# A nanobody against UPF0102 protein ENF21_03870

The starting design was a 120-residue nanobody whose three CDR loops sat against strands and adjoining loops of UPF0102 protein ENF21_03870 from Bacteroidota. The structures and every effect on binding described here were computed, not measured.

Target (possibly one domain of the protein): MAGSGKHDNKKSTEAGRYGEELAATHLCNKGYRILERNWHDRHREIDIIAVKGDTLVFVEVKTRRSDSPELPFESITPRKQRLLVEAAHCYIEKTGIDLKARFDVISVICHPNRNEIDHIEDAIYPDILS

Starting binder, numbered sequentially rather than by an antibody scheme: QVQLQESGGGLVQAGGSLRLSCAASGSIGLPLYMGWYRQAPGKQRELVAHSGNLGGAYYADSVKGRFTISRDNAKNTVYLQMNSLKPEDTAVYYCNAMVYGPGKSTGDYWGQGTQVTVSS

This is the structural model for those sequences.
């Protein structure tokens, strides 16, 4: 009787992919250049890696439908924040990029006829996570 | 001095394919991203595609599914495979690379452009 989670994951995956497309478009419209999408290294994942000016930006995208009973959005857990920072360090080591890093969250709420995008710059401070 | 050299443009019939190449030379290290823009007469220059140095890519909606960007980091070269070309793709295509130096602001470099003409 535990099959409902897989059905919900399928719906969330489609909404998640759509939300990431909206986030990528939002970033490009704001002058960001997308370097990577869905970057991973084993268990380390980053939804979007972008650059604007001399700042390297690692973006977590959170997508919800407006009619989801499991709203509201919540802060990224300390564990998820650590994983994101570790993934960013791995990416920087791999590429040798020497730019200031910034960690952003883009929250996407999908309504039937419109979408809400909330871009929170500098949402995660690596020093706080150590 | 960084220089970008495009090649592979030309005249092609609608539905055809072209492959653009752009090699970066000079004291550049590994560009943060490389990509392609295009400009049709009387229009603003628009992004076509760009790629980070690990092969991630972003495409404009007008070219998704038809164009593919790729990079050869050992040669500091970026490619654009253009399939299913339409007359609306007719433009000058410009190579772009973002290079940064120690202790300096980052900077974009541009090629001279290569003409792509798609005939009906």
């Amino acid at each position: 009787m535990a099959g409902s989670g897989k059905h919900d994951n399928k719906k969330s995956t489609e909404a998640g992919r759509y939300g990431e497309e909206l986030a990528a478009t939002h970033l490009c419209n704001k002058g960001y250049r997308i370097l990577e999408r869905n970057w991973h290294d084993r268990h380390r994942e980053i939804d979007i890696i972008a650059v604007k000016g001399d700042t390297l930006v690692f973006v977590e995208v959170k997508t919800r439908r407006s009619d989801s009973p499991e709203l509201p959005f919540e802060s990224i857990t300390p564990r998820k924040q650590r994983l994101l920072v570790e993934a960013a360090h791995c990416y920087i080591e791999k590429t040798g990029i020497d730019l200031k890093a910034r960690f952003d969250v883009i929250s996407v709420i999908c309504h039937p006829n419109r979408n809400e995008i909330d871009h929170i710059e500098d949402a995660i401070y690596p020093d706080i996570l150590s | 001095q960084v220089q970008l050299q495009e090649s592979g443009g030309g005249l092609v019939q609608a539905g055809g394919s072209l492959r653009l190449s752009c090699a970066a030379s000079g004291s550049i290290g590994l560009p943060l991203y490389m990509g392609w823009y295009r400009q049709a007469p009387g229009k603003q220059r628009e992004l076509v595609a760009h790629s980070g140095n690990l092969g991630g890519a972003y495409y404009a909606d007008s070219v998704k599914g038809r164009f593919t960007i790729s990079r050869d980091n050992a040669k500091n070269t970026v490619y654009l495979q253009m399939n299913s070309l339409k007359p609306e793709d007719t433009a000058v295509y410009y190579c772009n690379a973002m290079v940064y130096g120690p202790g300096k602001s980052t900077g974009d470099y541009w090629g001279q452009g290569t003409q792509v003409t798609v005939s009906s």

CDR1 covered the target's L35, V51 and I97. CDR2 followed the strand around target I34 to E36 and reached helix residues Y91 and T95, while CDR3 met the target's I97 to L99 loop. Each step was compared with the reference, the best design up to that point. All changes were to the binder.

## 1. G56R

G56 in CDR2 hydrogen-bonded through its backbone to target E36. The predicted consequence of G56R for complex formation was a large loss. The variant had no reliable placement and was dropped. Arginine may have lacked room, or the loop may have needed glycine's flexibility.

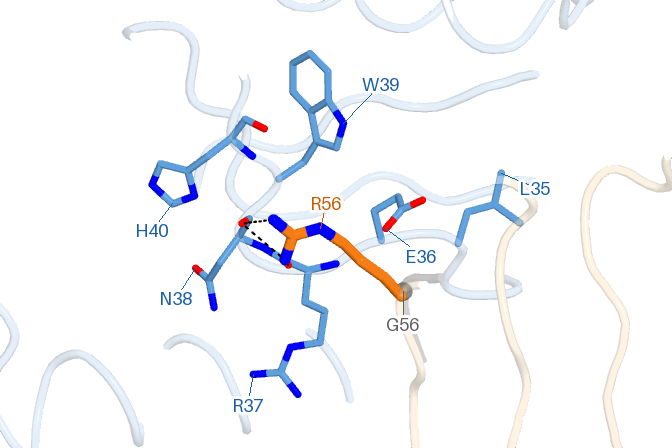
G56R near target E36, R37 and W39, with the old side chain gray, the new one orange and target residues blue. Throughout, dashed lines are the polar contacts of just the one model drawn; the text counts only contacts that most of the models share.

## 2. L32A

L32 in CDR1 rested on target L35, V51 and I97. When it came to L32A, predicted binding got worse. No dependable complex emerged, and leucine stayed. Alanine was probably too short to cover this hydrophobic patch.

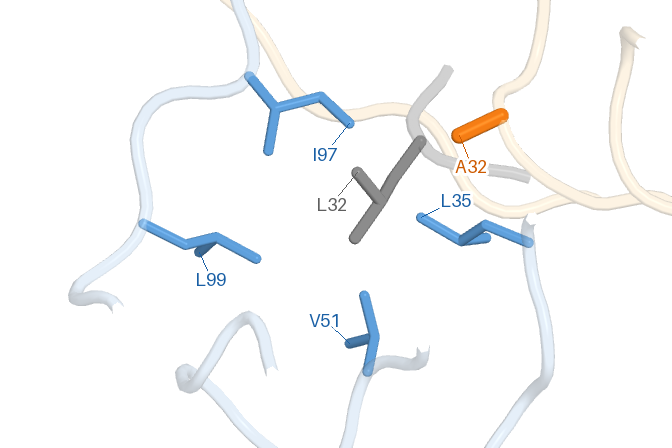
L32A beside target L35, V51, I97 and L99.

## 3. H50W

H50 in CDR2 touched target R33 and I34 and hydrogen-bonded to the I34 backbone. With H50W on the binder, predicted binding was far down against the reference. The binder's position became uncertain, perhaps because the larger ring could not fit against the strand. Histidine was kept.

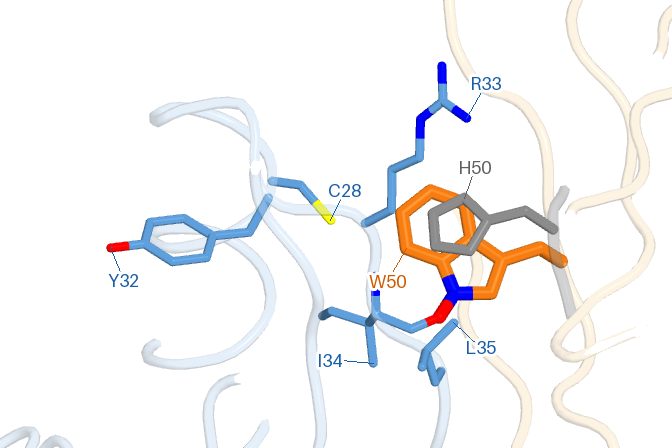
H50W with target C28, R33 and I34.

## 4. M98L

M98 in CDR3 only grazed target V51 and G53. For complex formation, M98L brought a large predicted gain and became the reference.

Leucine packed against target R33 and V51. Elsewhere, binder N53 gained a hydrogen bond to target Y91, and binder Y58 moved from target C28 to R37. Binder H50 lost its packing on target R33, and G56 its bond to E36. The branched, less flexible side chain may have seated the whole binder better.

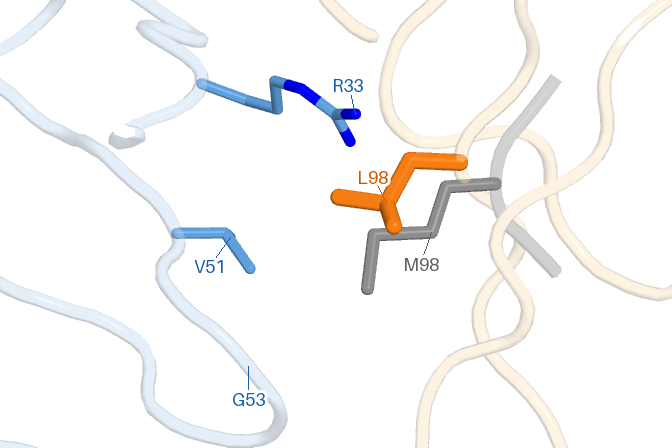
M98L next to target R33, V51 and G53.

## 5. L54D, Y58Q, L98R and T106I

In CDR2, L54 contacted target E36, Y91 and T95, and Y58 contacted R37. In CDR3, L98 lay on target R33 and V51, while T106 hydrogen-bonded to G53 and D54 and touched L99. With these changes, modelled binding got much worse.

The variant lacked a credible pose and was set aside. Aspartate near target E36 and arginine near target R33 could both have caused repulsion, though neither was tested alone.

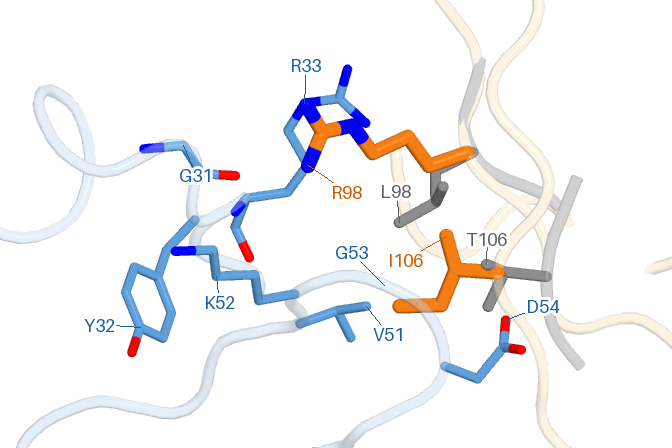
T106I and L98R overlaid on the earlier pose, near target R33, V51, G53 and D54.

## 6. Y33R, N53R, L54F and K104G

Binder Y33 (CDR1) lay on target R33 and L35. In CDR2, N53 hydrogen-bonded to target Y91, and L54 touched E36, Y91 and T95. K104 (CDR3) formed a salt bridge with target D98. This set left predicted binding far below the reference.

No trustworthy arrangement was found, so the contacts could not identify a cause. The reference stood.

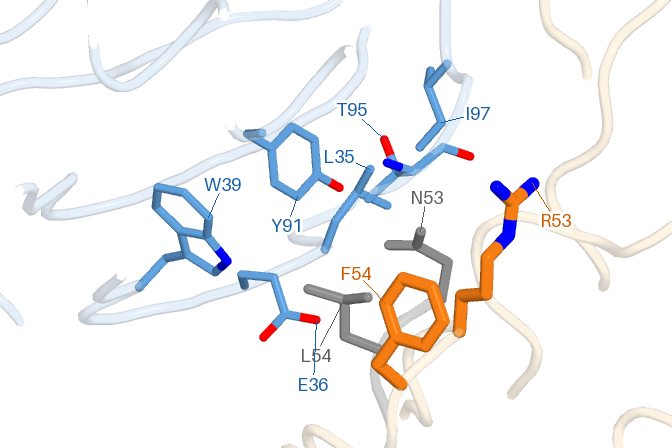
L54F and N53R overlaid on the earlier pose, near target E36, W39, Y91 and T95.

## 7. Y33R, G52F, N53L and L54F

Binder Y33, N53 and L54 began with the contacts just described, and G52 in CDR2 brushed target L35 and E36. The predicted consequence for complex formation was a gain, making this the reference.

F52 spread over target I34 to R37, L53 made a backbone hydrogen bond to E36, and F54 added packing on W39 and K94. Binder R33 bonded to the target's I34 backbone, despite sitting near the like charge of target R33. Binder L30 reached target T95, while H50 and Y58 lost their hydrogen bonds and L98 left V51.

The broader aromatic coverage plausibly helped, but no single change could be credited. Y33R and L54F had also appeared in step 6, so their value apparently depended on what accompanied them.

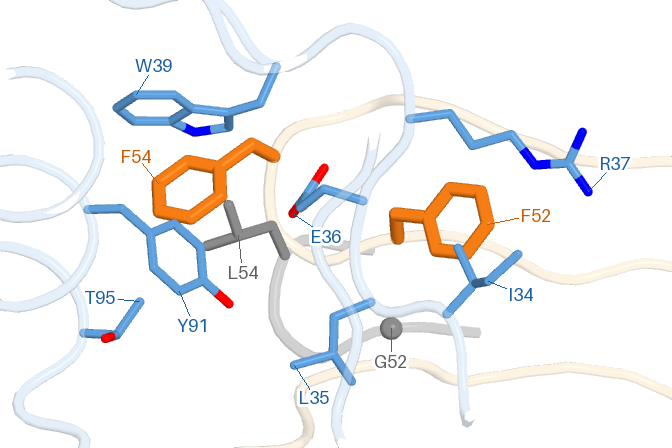
L54F and G52F against target I34 to R37, W39, Y91 and T95.

## 8. L30I, R33Y, Y100E and T106I

In CDR1, L30 touched target T95 and binder R33 bonded to the I34 backbone. In CDR3, Y100 packed on target I97 and L99 and bonded to the D98 backbone, while T106 skimmed V51, G53 and L99. Here predicted binding got worse, and the set was rejected.

I30 made no stable contact, and Y33 traded the hydrogen bond for packing on target R33 to L35. E100 lost L99, whereas I106 packed on V51 and L99. Binder H50 regained its bond to I34, but L32 left target L35 and Y58 left R37. Lost packing, or glutamate's charge near target D98, may have outweighed the additions.

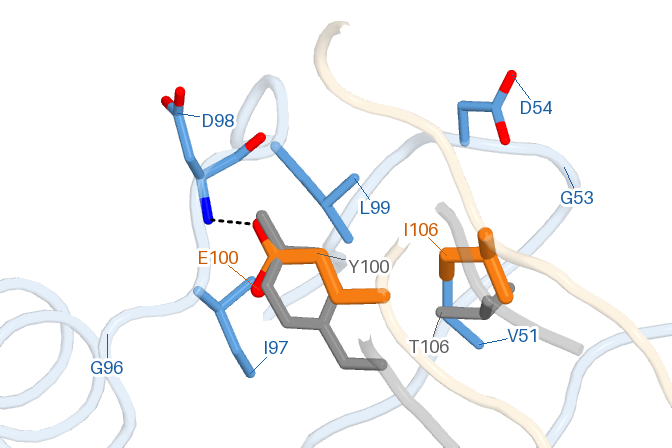
Y100E and T106I with target V51, D54 and I97 to L99.

## 9. F54Y

F54 in CDR2 nestled among target E36, W39, Y91, K94 and T95. With F54Y on the binder, computed binding was down, so phenylalanine remained. The contacts were unchanged and did not explain this. Burying the added hydroxyl may have carried a cost.

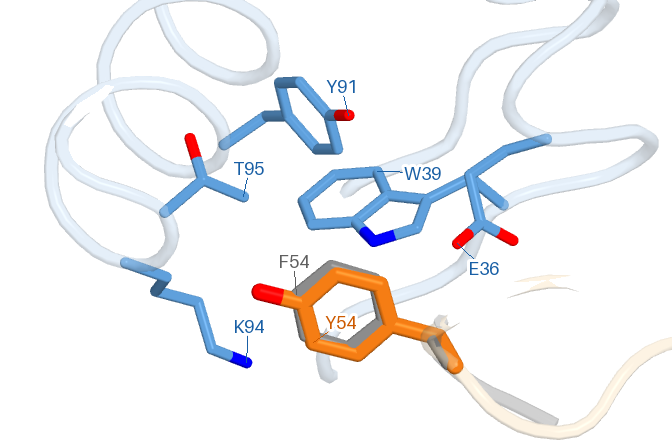
F54Y among target E36, W39, Y91, K94 and T95.

## 10. F52Y

F52 in CDR2 lay along target I34 to R37. The predicted effect of F52Y on complex formation was a large loss. The variant had no convincing pose and was discarded. The ring's snug site may have offered neither space nor a partner for a hydroxyl.

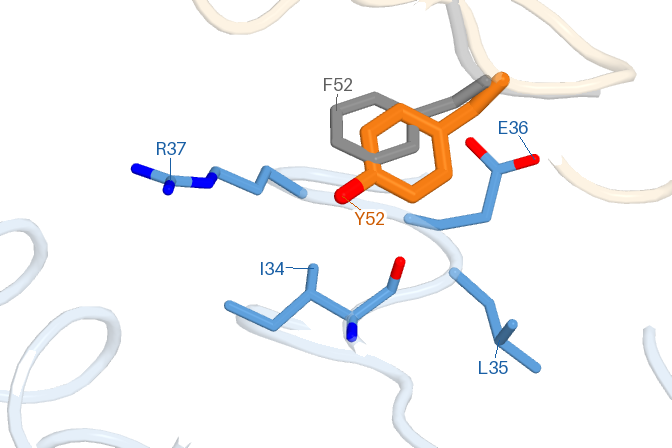
F52Y overlaid on the earlier pose, along target I34 to R37.

## 11. L30Y, F52I, L98G and Y100F

L30 touched target T95, F52 covered I34 to R37, L98 met R33 and L35, and Y100 contacted I97 to L99. For this combination, predicted binding got much worse.

No reliable complex formed in the model, and the reference held. Shrinking positions 52 and 98 probably removed useful packing, although the changes could not be separated.

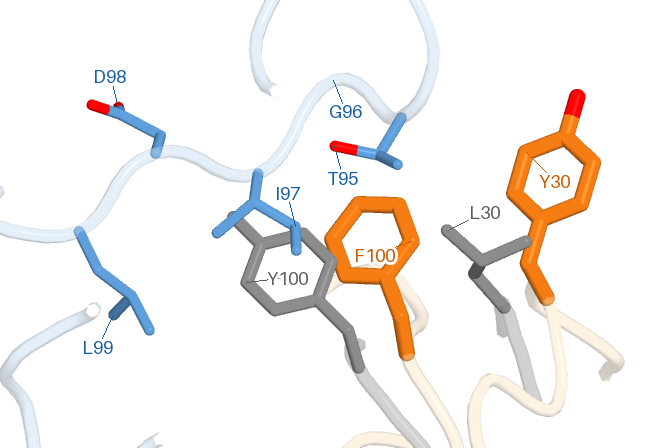
Y100F and L30Y overlaid on the earlier pose, near target T95 to L99.

## 12. T106I

T106 in CDR3 made only glancing contact with target V51, G53 and L99. T106I put predicted binding above the reference and was carried forward.

Isoleucine packed on V51 and L99, probably suiting these nonpolar side chains better than threonine's hydroxyl did. This suggested that the losses in steps 5 and 8 came from the accompanying changes.

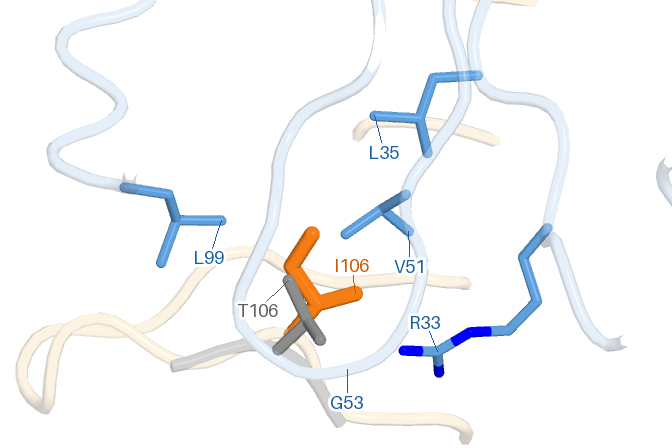
T106I beside target V51, G53 and L99.

## 13. L30V, L53I, Y100E and I106L

L30 touched target T95, L53 bonded through its backbone to E36, Y100 contacted I97 and D98, and I106 rested on V51 and L99. The expected consequence for complex formation was a large loss.

The variant could not be placed with confidence and was dropped. As in step 8, it put an acid near target D98 and a beta-branched residue at position 30, making both suspects.

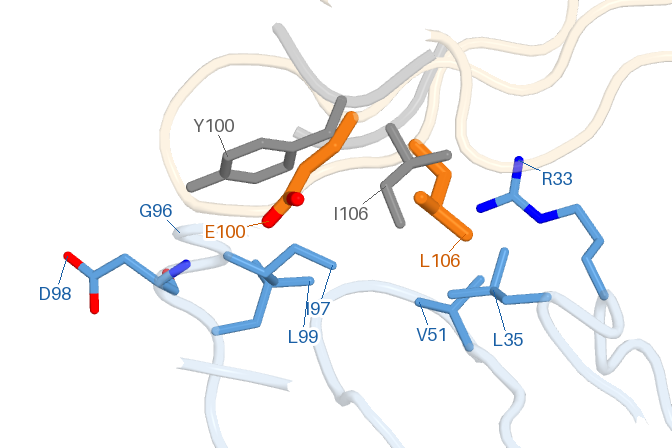
I106L and Y100E overlaid on the earlier pose, near target V51 and I97 to L99.

## 14. K104R

K104 in CDR3 packed against target D98 and formed a salt bridge with it. As for K104R, predicted binding stayed about where it was. Arginine made the same contacts, apparently adding nothing, and lysine was retained.

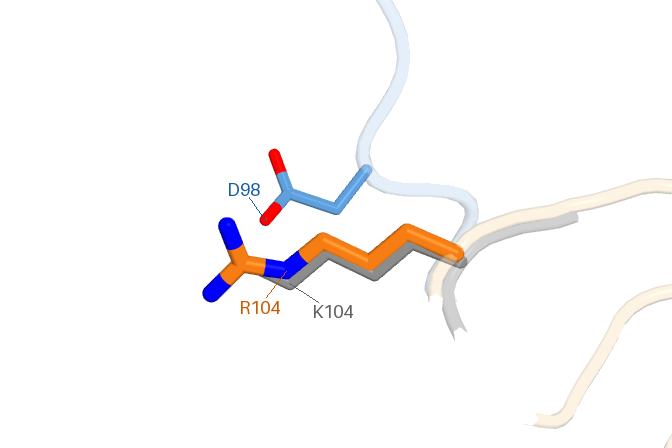
K104R beside target D98.

## 15. D108E

D108 in CDR3 was only loosely in touch with target R33. With D108E on the binder, modelled binding was essentially flat. The longer acid still only grazed R33, suggesting a peripheral position. Aspartate stayed.

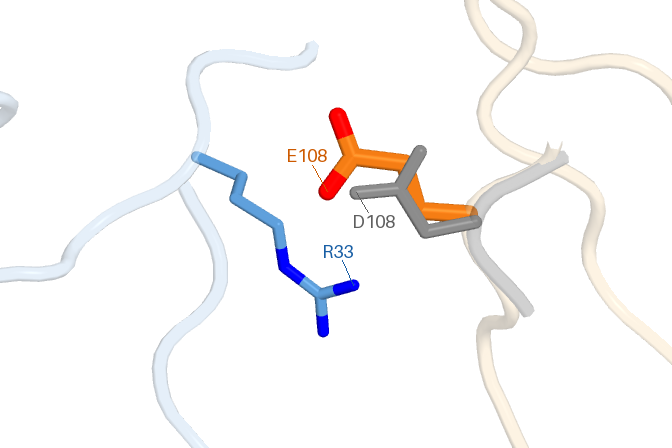
D108E near target R33.

## 16. L32Y

L32 in CDR1 sat on target L35 and I97. For complex formation, L32Y meant a large predicted loss. It had no dependable pose and was rejected. With alanine also unfavorable, the site seemed to suit a medium-sized aliphatic side chain.

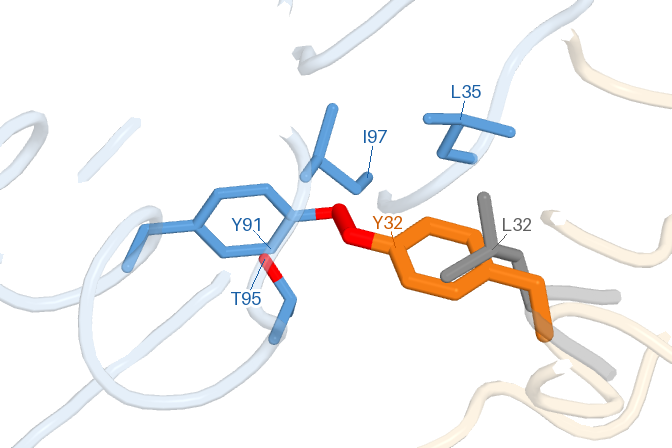
L32Y with target L35, Y91, T95 and I97.

## 17. K104G

K104 in CDR3 still held its salt bridge to target D98. When it came to K104G, predicted binding was about the same, and the reference stood. Glycine merely brushed D98 and L99, so the bridge evidently contributed little, perhaps because water competed for the charges.

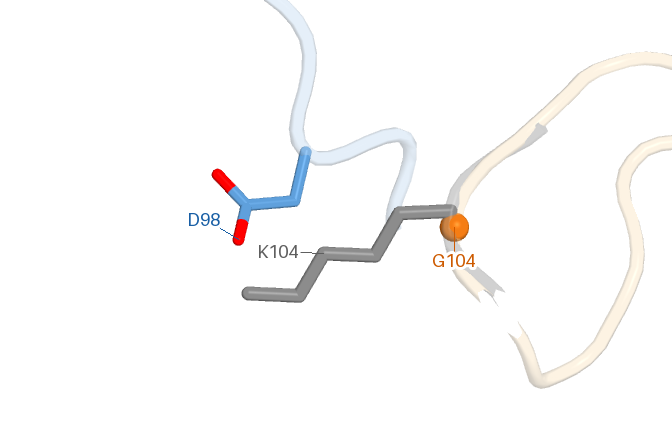
K104G near target D98.

## The resulting design

The best design came from step 12 and carried Y33R, G52F, N53L, L54F, M98L and T106I. It had a confidently modelled interface and was predicted to bind far better than the start.

Final binder: QVQLQESGGGLVQAGGSLRLSCAASGSIGLPLRMGWYRQAPGKQRELVAHSFLFGGAYYADSVKGRFTISRDNAKNTVYLQMNSLKPEDTAVYYCNALVYGPGKSIGDYWGQGTQVTVSS

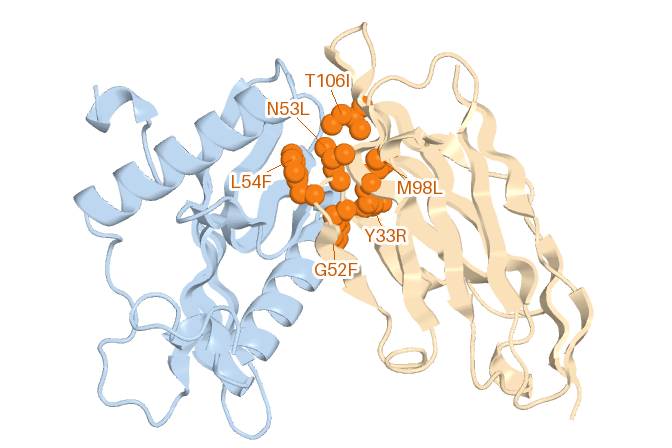
The final complex, with the target pale blue, the binder pale orange and side chains that differ from the start as orange spheres.

## What this target wants

The predictions favored well-fitted nonpolar side chains: leucine at binder position 32 over target L35 and I97, leucine at 98 against target R33, and isoleucine at 106 on V51 and L99. In CDR2 they favored phenylalanine over tyrosine, both at 52 along the I34 to R37 strand and at 54 beside W39 and Y91.

Hydrogen bonds involving backbone accompanied this packing, from binder R33 to target I34, L53 and F54 to E36, and Y100 to D98, though their individual worth was not established. The changes tried at 104 and 108 made little predicted difference.

The predictions argued against bulky replacements for H50 or G56, shrinking or enlarging L32, and adding hydroxyls at 52 or 54. Acids near target E36 or D98 also looked unfavorable, but were tested only alongside other changes.